# Mutating a minibinder against a DUF2691 protein

The target is a DUF2691 domain-containing protein from Sporomusaceae.

Target sequence: MYRGIRFQIPNEYGKFIAGILEPIDCVNFEWRVDFHTEIWKSVNGKLGEELFPDSVIKGADFFDLINSNTYYLIFANIQAYPEGSTSQSRIHKYEDFIASECQIIMLVADSSYVDVYCKEPLLIEKMHENAKSKGFESLKYIDENDSRTGIFV

Starting binder, 67 residues: QDPIDKIVERYEKYLKDPELAGEAYIMLERLLEQLIKKGYSPEIIKRAEKVLAEFEKSPLGKAVLNQ

Modelled complex:
């Protein structure tokens, strides 16, 4: 049973959130940004302001932010919840994710290492195909034998 | 203020919160490794190292790191 995908992105400014999440209809979710997130807009080749103005972001605003800006990912913990979710619990490990209303969690460490967990198996396949077509390095599935937990897995 | 300085200050604050300190320590260590590899200024590297060292000596740091 696949839990998600793992791959590497270039350690560069870009629109990598938009690229990674392209198969996702971002407008249909409420997005939450965990305190581990350090993502900064690129302004004239330098780090500017933080990309996300709040920790809870409407899907339409999230879509606009990730597509209308160039940014640098240092760390990320970005979560997609159904609209109207009232869940307040932090996700620390895979079991928490499964027990939560969260449908997708995207983790970035060290500006390069990406994990995407997703509850929908068909969507995992679409995200894998998208990552492959974009040439992201070291692409693999995450399965039930993965021992990684916590905010970094 | 330099964005990297802001990040280090934010993590210094997180290191004072018992619920966040363990995670913050790991993240600041990883940030420090990236700063060294990228060749950031000695000043910012020293600042991050100082924050980590001070936490390691603190009562909370010792409890969290099981020293």

Nothing here is measured in a lab: both the structures and the effects of the mutations are computed predictions.

## 1. What do L20→M and R30→Y do together?

Both sit on the binder's second helix. L20 rests against target F35, while R30 touches target F75 and forms a salt bridge with target D110.

The variant ranks lower than the starting design, which remains the current lead. It cannot be placed reliably on the target, so its contacts are unknown. Losing the charge pair is a plausible cost, though either mutation could be responsible.

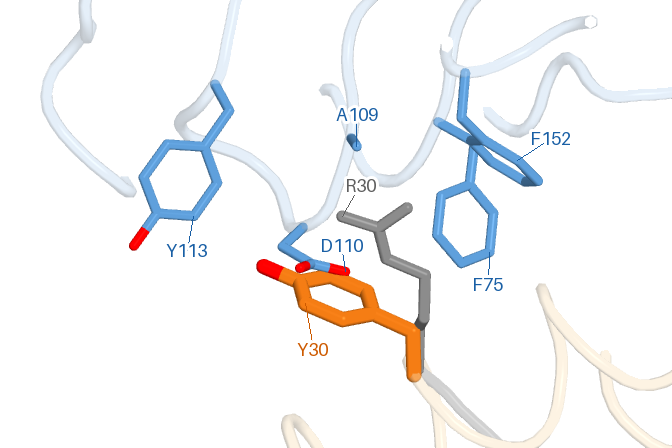
R30→Y overlaid on the earlier design's pose near target F75 and D110, with the old side chain gray, the new one orange and target residues blue. The close-ups each come from a single predicted structure, whose polar contacts are dashed; only those that persist from model to model count as bonds in the text.

## 2. How does Y11→K fare?

Y11, on the binder's first helix, lies against target E38.

Lysine is predicted to impair binding, and no dependable pose emerges. A positive charge beside glutamate looks attractive, but this position may need an uncharged ring more than a charge partner.

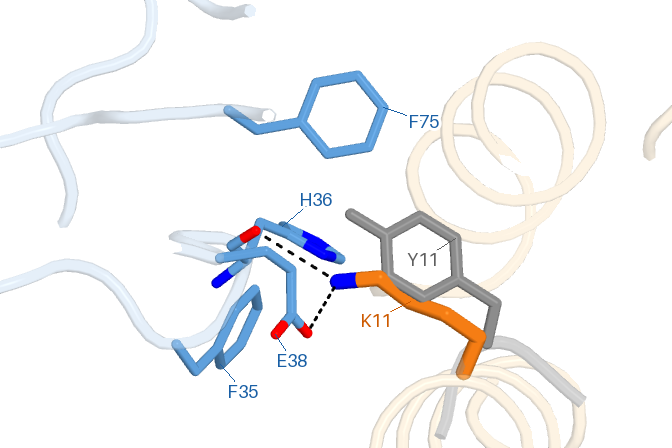
Y11→K beside target H36, E38 and F75.

## 3. What happens with E23→N?

E23, on helix 2, touches the target's F35 and H36, forms a salt bridge with its R90 and hydrogen-bonds to its H92.

This variant ranks far lower, with its placement uncertain. Asparagine is shorter and neutral, so it probably cannot replace glutamate's attraction to the arginine.

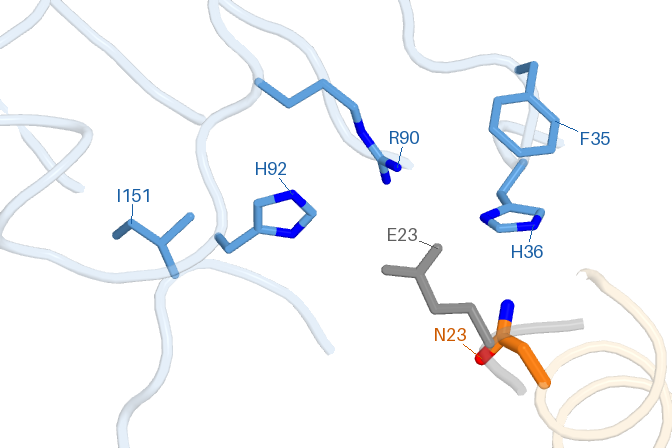
E23→N among target F35, H36, R90 and H92.

## 4. What is the effect of R10→Q?

From helix 1, R10 forms salt bridges with target E38 and E50.

The mutation is predicted to impair binding and leaves the pose unresolved. Glutamine can still hydrogen-bond, but this acidic patch likely prefers a positive charge.

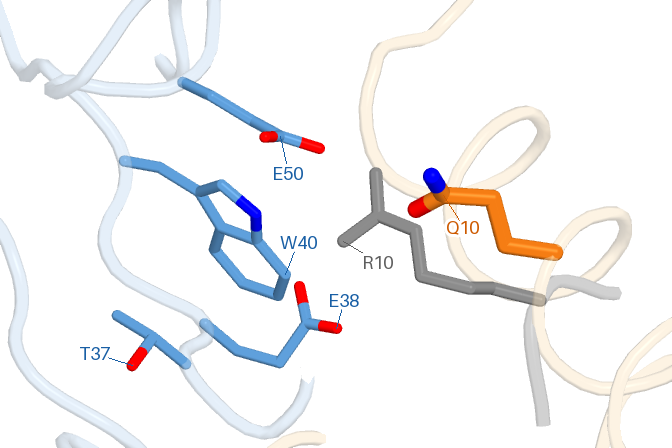
R10→Q near target E38, W40 and E50.

## 5. Where does P3→A with L20→Y rank?

P3, early in helix 1, nestles against target W40 and L47. L20, on helix 2, meets target F35.

The pair ranks far below the current lead and yields no trustworthy complex. Alanine may cover less hydrophobic surface, or tyrosine may crowd target F35, but their effects cannot be separated.

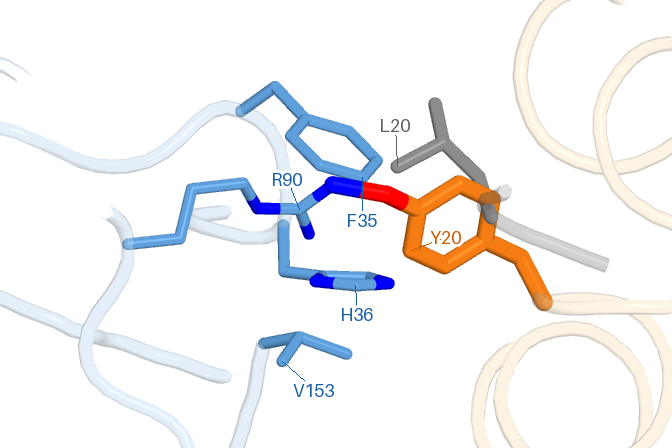
L20→Y beside target F35, H36 and R90.

## 6. Does I26→V matter?

I26, on helix 2, contacts target F152. Valine has the same branching with one carbon fewer.

The ranking is essentially unchanged, and the current lead keeps isoleucine. V26 makes no consistent target contact, suggesting that the original one contributes little.

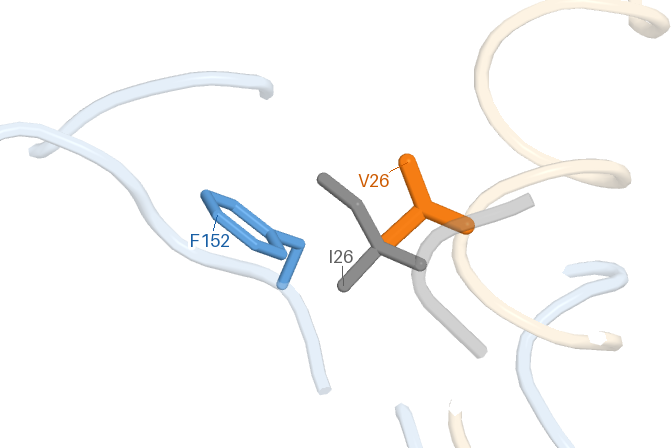
I26→V next to target F152.

## 7. How about E23→S?

Serine replaces the helix 2 glutamate that engages target F35, H36, R90 and H92.

It ranks lower, without a reliable pose. Both shorter, neutral replacements thus fall behind, pointing to a need for glutamate's charge, reach or both. The contacts do not explain why serine costs less than asparagine.

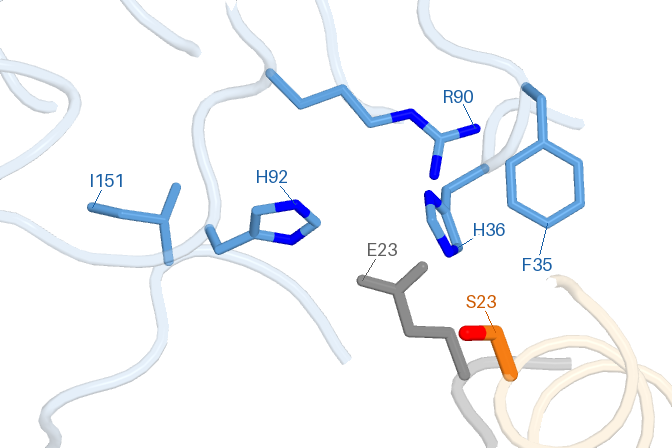
E23→S near target H36, R90 and H92.

## 8. What comes of L20→A with Q34→N?

Both mutations shorten helix 2 side chains. L20 touches target F35, while Q34 hydrogen-bonds to the target's Y72 and S111 and leans on its D110.

Together they are predicted to impair binding severely, and the binder's position becomes unclear. Either shorter residue might fail to reach its partners. Every L20 variant so far ranks lower, but each carries another mutation too.

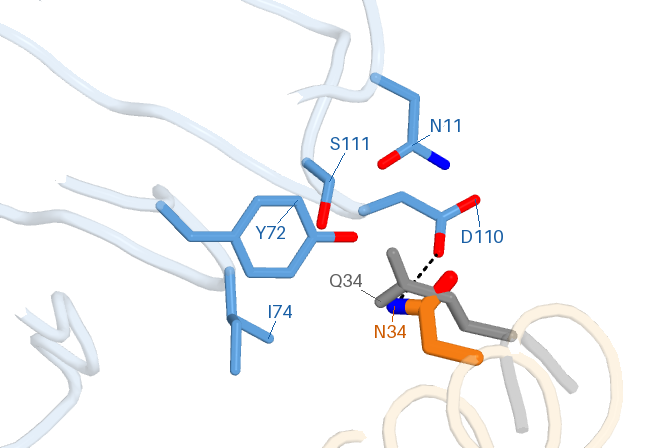
Q34→N with target Y72, D110 and S111.

## 9. How do K6→R and Y11→E play out?

On helix 1, K6 lies along target W40 and Y11 meets target E38.

The variant ranks far lower and has no dependable placement. The new glutamate may be repelled by target E38, and the ring is lost as it was with lysine. A contribution from K6→R cannot be excluded.

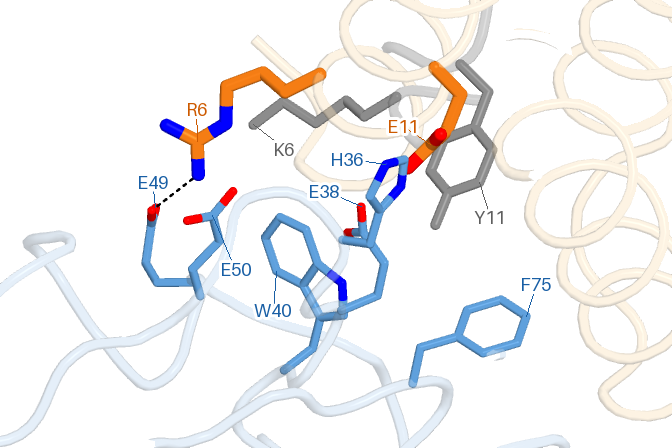
Y11→E and K6→R near target E38, W40 and F75.

## 10. What does Y11→F change?

This mutation removes only the hydroxyl from the helix 1 tyrosine beside target E38.

It ranks far higher and becomes the current lead. F11 now sits against target F75. Elsewhere, binder Y14 and R30 gain hydrogen bonds to the backbones of target F35 and V153, respectively, and binder K38 gains one to target Y72. Binder E23 loses touch with target F35, and binder Q34 loses its bond to target S111.

The site seems to favor a purely hydrophobic ring, perhaps because a hydroxyl is costly to bury there. That also fits the lower ranks of the lysine and glutamate variants.

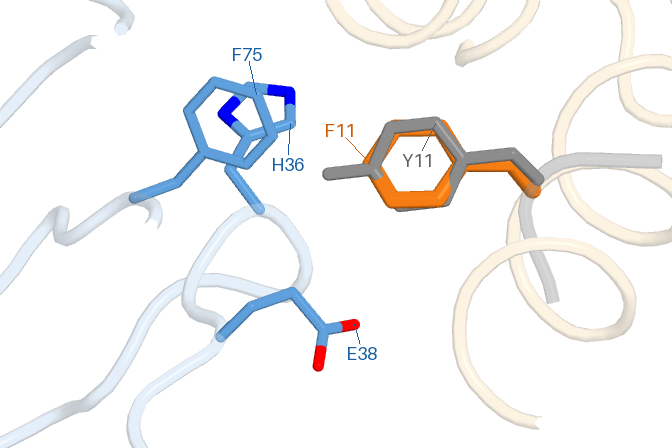
Y11→F among target H36, E38 and F75.

## 11. Where does K38→M land?

In the current lead, K38 on helix 2 hydrogen-bonds to target N11 and Y72.

Methionine ranks far lower and is not kept. It only grazes target Y72, and binder R30 loses its bond to the backbone of target V153. In this design, the lysine's amino group appears to help hold the helix in place.

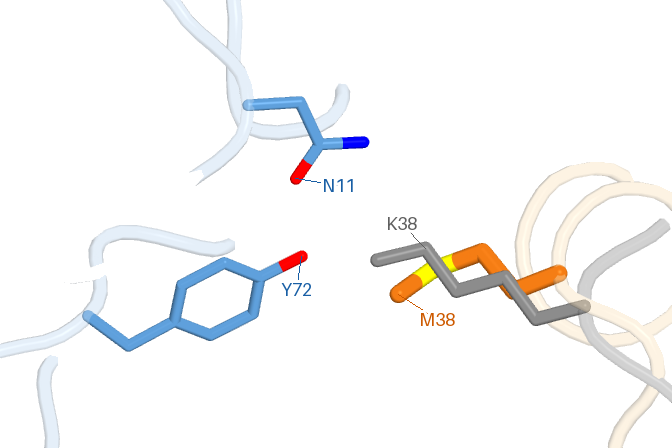
K38→M beside target N11 and Y72.

## 12. What follows from I4→W with M27→L?

I4, on helix 1, touches target L47. M27, on helix 2, sits among target H36, F75 and V153.

The pair is predicted to improve binding, and both mutations join F11 in the current lead. W4 reaches target I74 as well as L47, while L27 keeps methionine's partners. Binder E23 regains contact with target F35, and binder R30 gives up its bond to target V153.

Tryptophan may bury more hydrophobic surface, and leucine may fill its site with less flexibility to lose. Neither is tested alone, so neither can claim the gain.

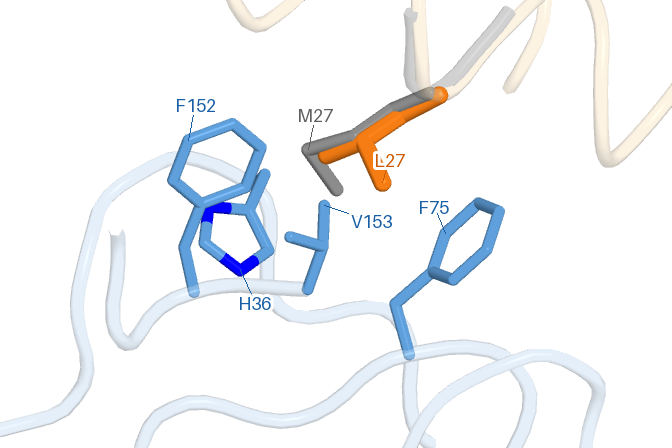
M27→L amid target H36, F75, F152 and V153.

## 13. Does I26→W shift the ranking?

At this stage, I26 on helix 2 only brushes target V153.

The variant ranks about level with the current lead and is set aside. Despite its size, W26 finds no lasting target contact. With valine also neutral, this position looks peripheral.

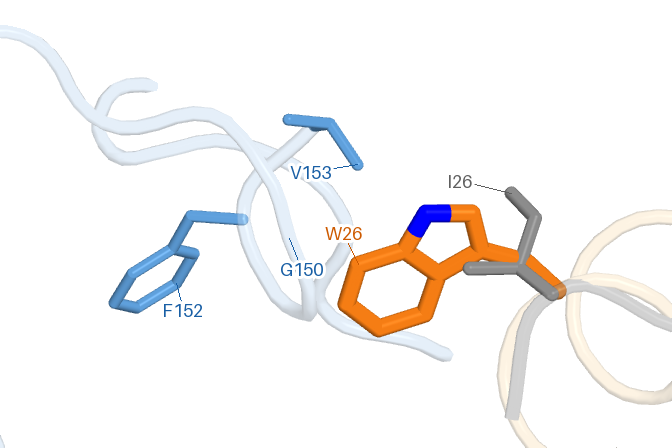
I26→W near target G150, F152 and V153.

## 14. What does E49→K do?

This mutation reverses a charge on helix 3, where binder E49 has no regular contact with the target.

Predicted binding stays about the same, and glutamate is retained. The lysine finds no steady partner either, probably because it lies too far from the interface.

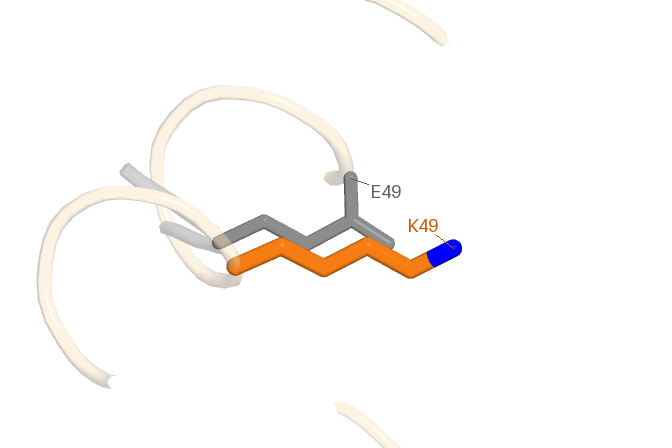
E49→K, with no target residue close enough to draw.

## 15. How does R10→N compare?

R10, on helix 1, still pairs with the negative charges of target E38 and E50.

Asparagine ranks lower. It hydrogen-bonds to target E38, but the salt bridges are gone. Together with the glutamine result, this suggests that a neutral amide is a poor substitute for a long, positive side chain here.

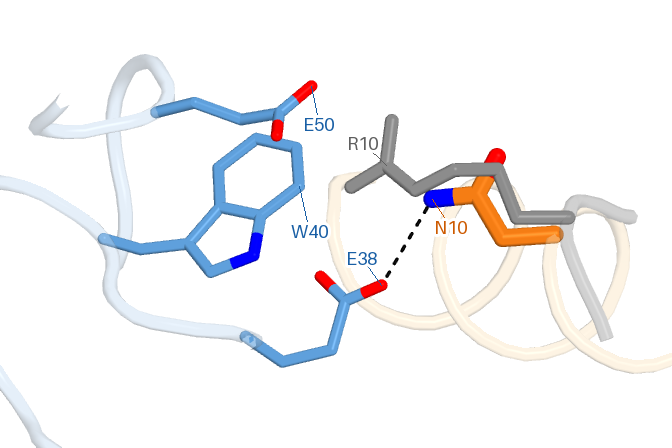
R10→N beside target E38, W40 and E50.

## 16. What about I7→Y with R30→K?

I7, on helix 1, presses against target E38 and W40. R30, on helix 2, forms a salt bridge with target D110.

The combination is predicted to impair binding greatly, with no reliable pose. Tyrosine may be too bulky, or lysine may keep the charge while missing arginine's hydrogen-bonding geometry. The cost cannot be assigned to either alone.

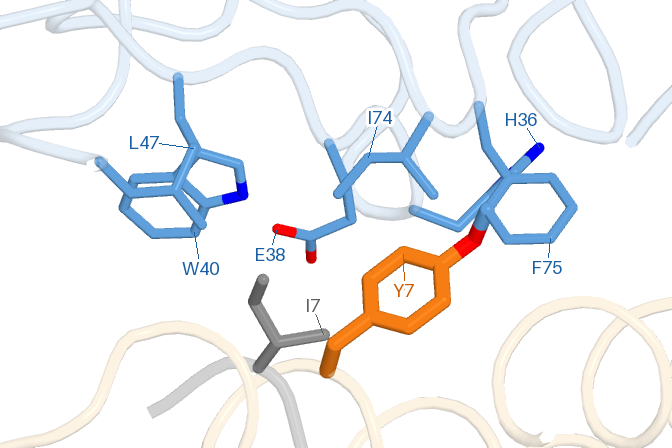
I7→Y among target E38, W40, I74 and F75.

## 17. Where does K38→M land in the current lead?

The binder now carries W4, F11 and L27, and its K38, on helix 2, makes only glancing contact with target N11.

The variant ranks higher and becomes the current lead. M38 has no persistent target contact, but binder Q34 gains a hydrogen bond to target Y72.

The same mutation ranks far lower in variant 11, where it removes lysine's hydrogen bonds. Here those bonds are already absent, so the swap likely costs little and may let Q34 engage the tyrosine. A mutation's effect can depend on the rest of the design.

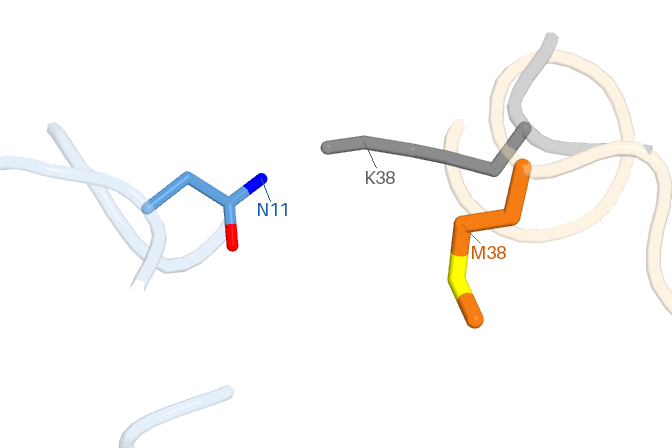
K38→M near target N11.

## 18. What is the result of Y14→H?

Y14, on helix 1, rests on target F35 and hydrogen-bonds to its backbone.

The ranking hardly moves, so tyrosine stays. H14 touches target F35 and H36 and hydrogen-bonds to the latter. Binder E23 shifts from target F35 to H36 and gains a hydrogen bond to target H92. The gains and losses seem to balance.

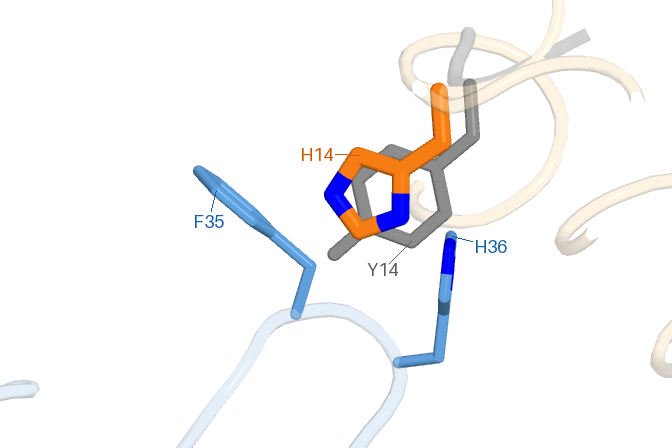
Y14→H beside target F35 and H36.

## What does this target want from a binder?

The best design is variant 17, which carries I4→W, Y11→F, M27→L and K38→M. It ranks far higher than the start, and its interface is predicted with confidence.

Final sequence: QDPWDKIVERFEKYLKDPELAGEAYILLERLLEQLIKMGYSPEIIKRAEKVLAEFEKSPLGKAVLNQ

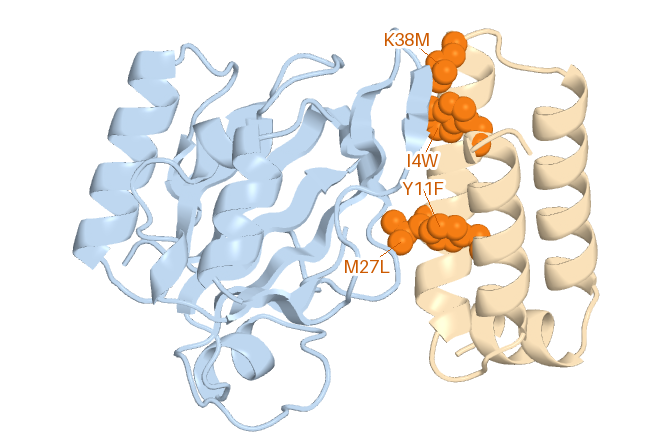
The final complex, with the target pale blue, the binder pale orange and the side chains that differ from the start as orange spheres.

The predictions favor a hydrophobic center built from the binder's first two helices. Binder F11, L27 and L31 gather around target F75, with phenylalanine at position 11 giving the clearest gain. Binder P3, W4 and I7 cover the target's W40, L47 and I74, although W4 and L27 are supported only as a pair. Binder Y14 and L20 meet target F35, and histidine serves about equally well at position 14.

Around that center, the predictions favor long side chains of complementary charge: binder R10 for target E38 and E50, binder E23 for target R90 and, less certainly, binder R30 for target D110. Binder Q34 supplies hydrogen bonds to target Y72 and S111. Methionine at binder position 38 is favored only with W4 and L27 present, while positions 26 and 49 tolerate the changes tried.

The predictions argue against putting a charge at binder position 11, placing shorter neutral residues at 10 or 23, and removing K38 while it still hydrogen-bonds to the target.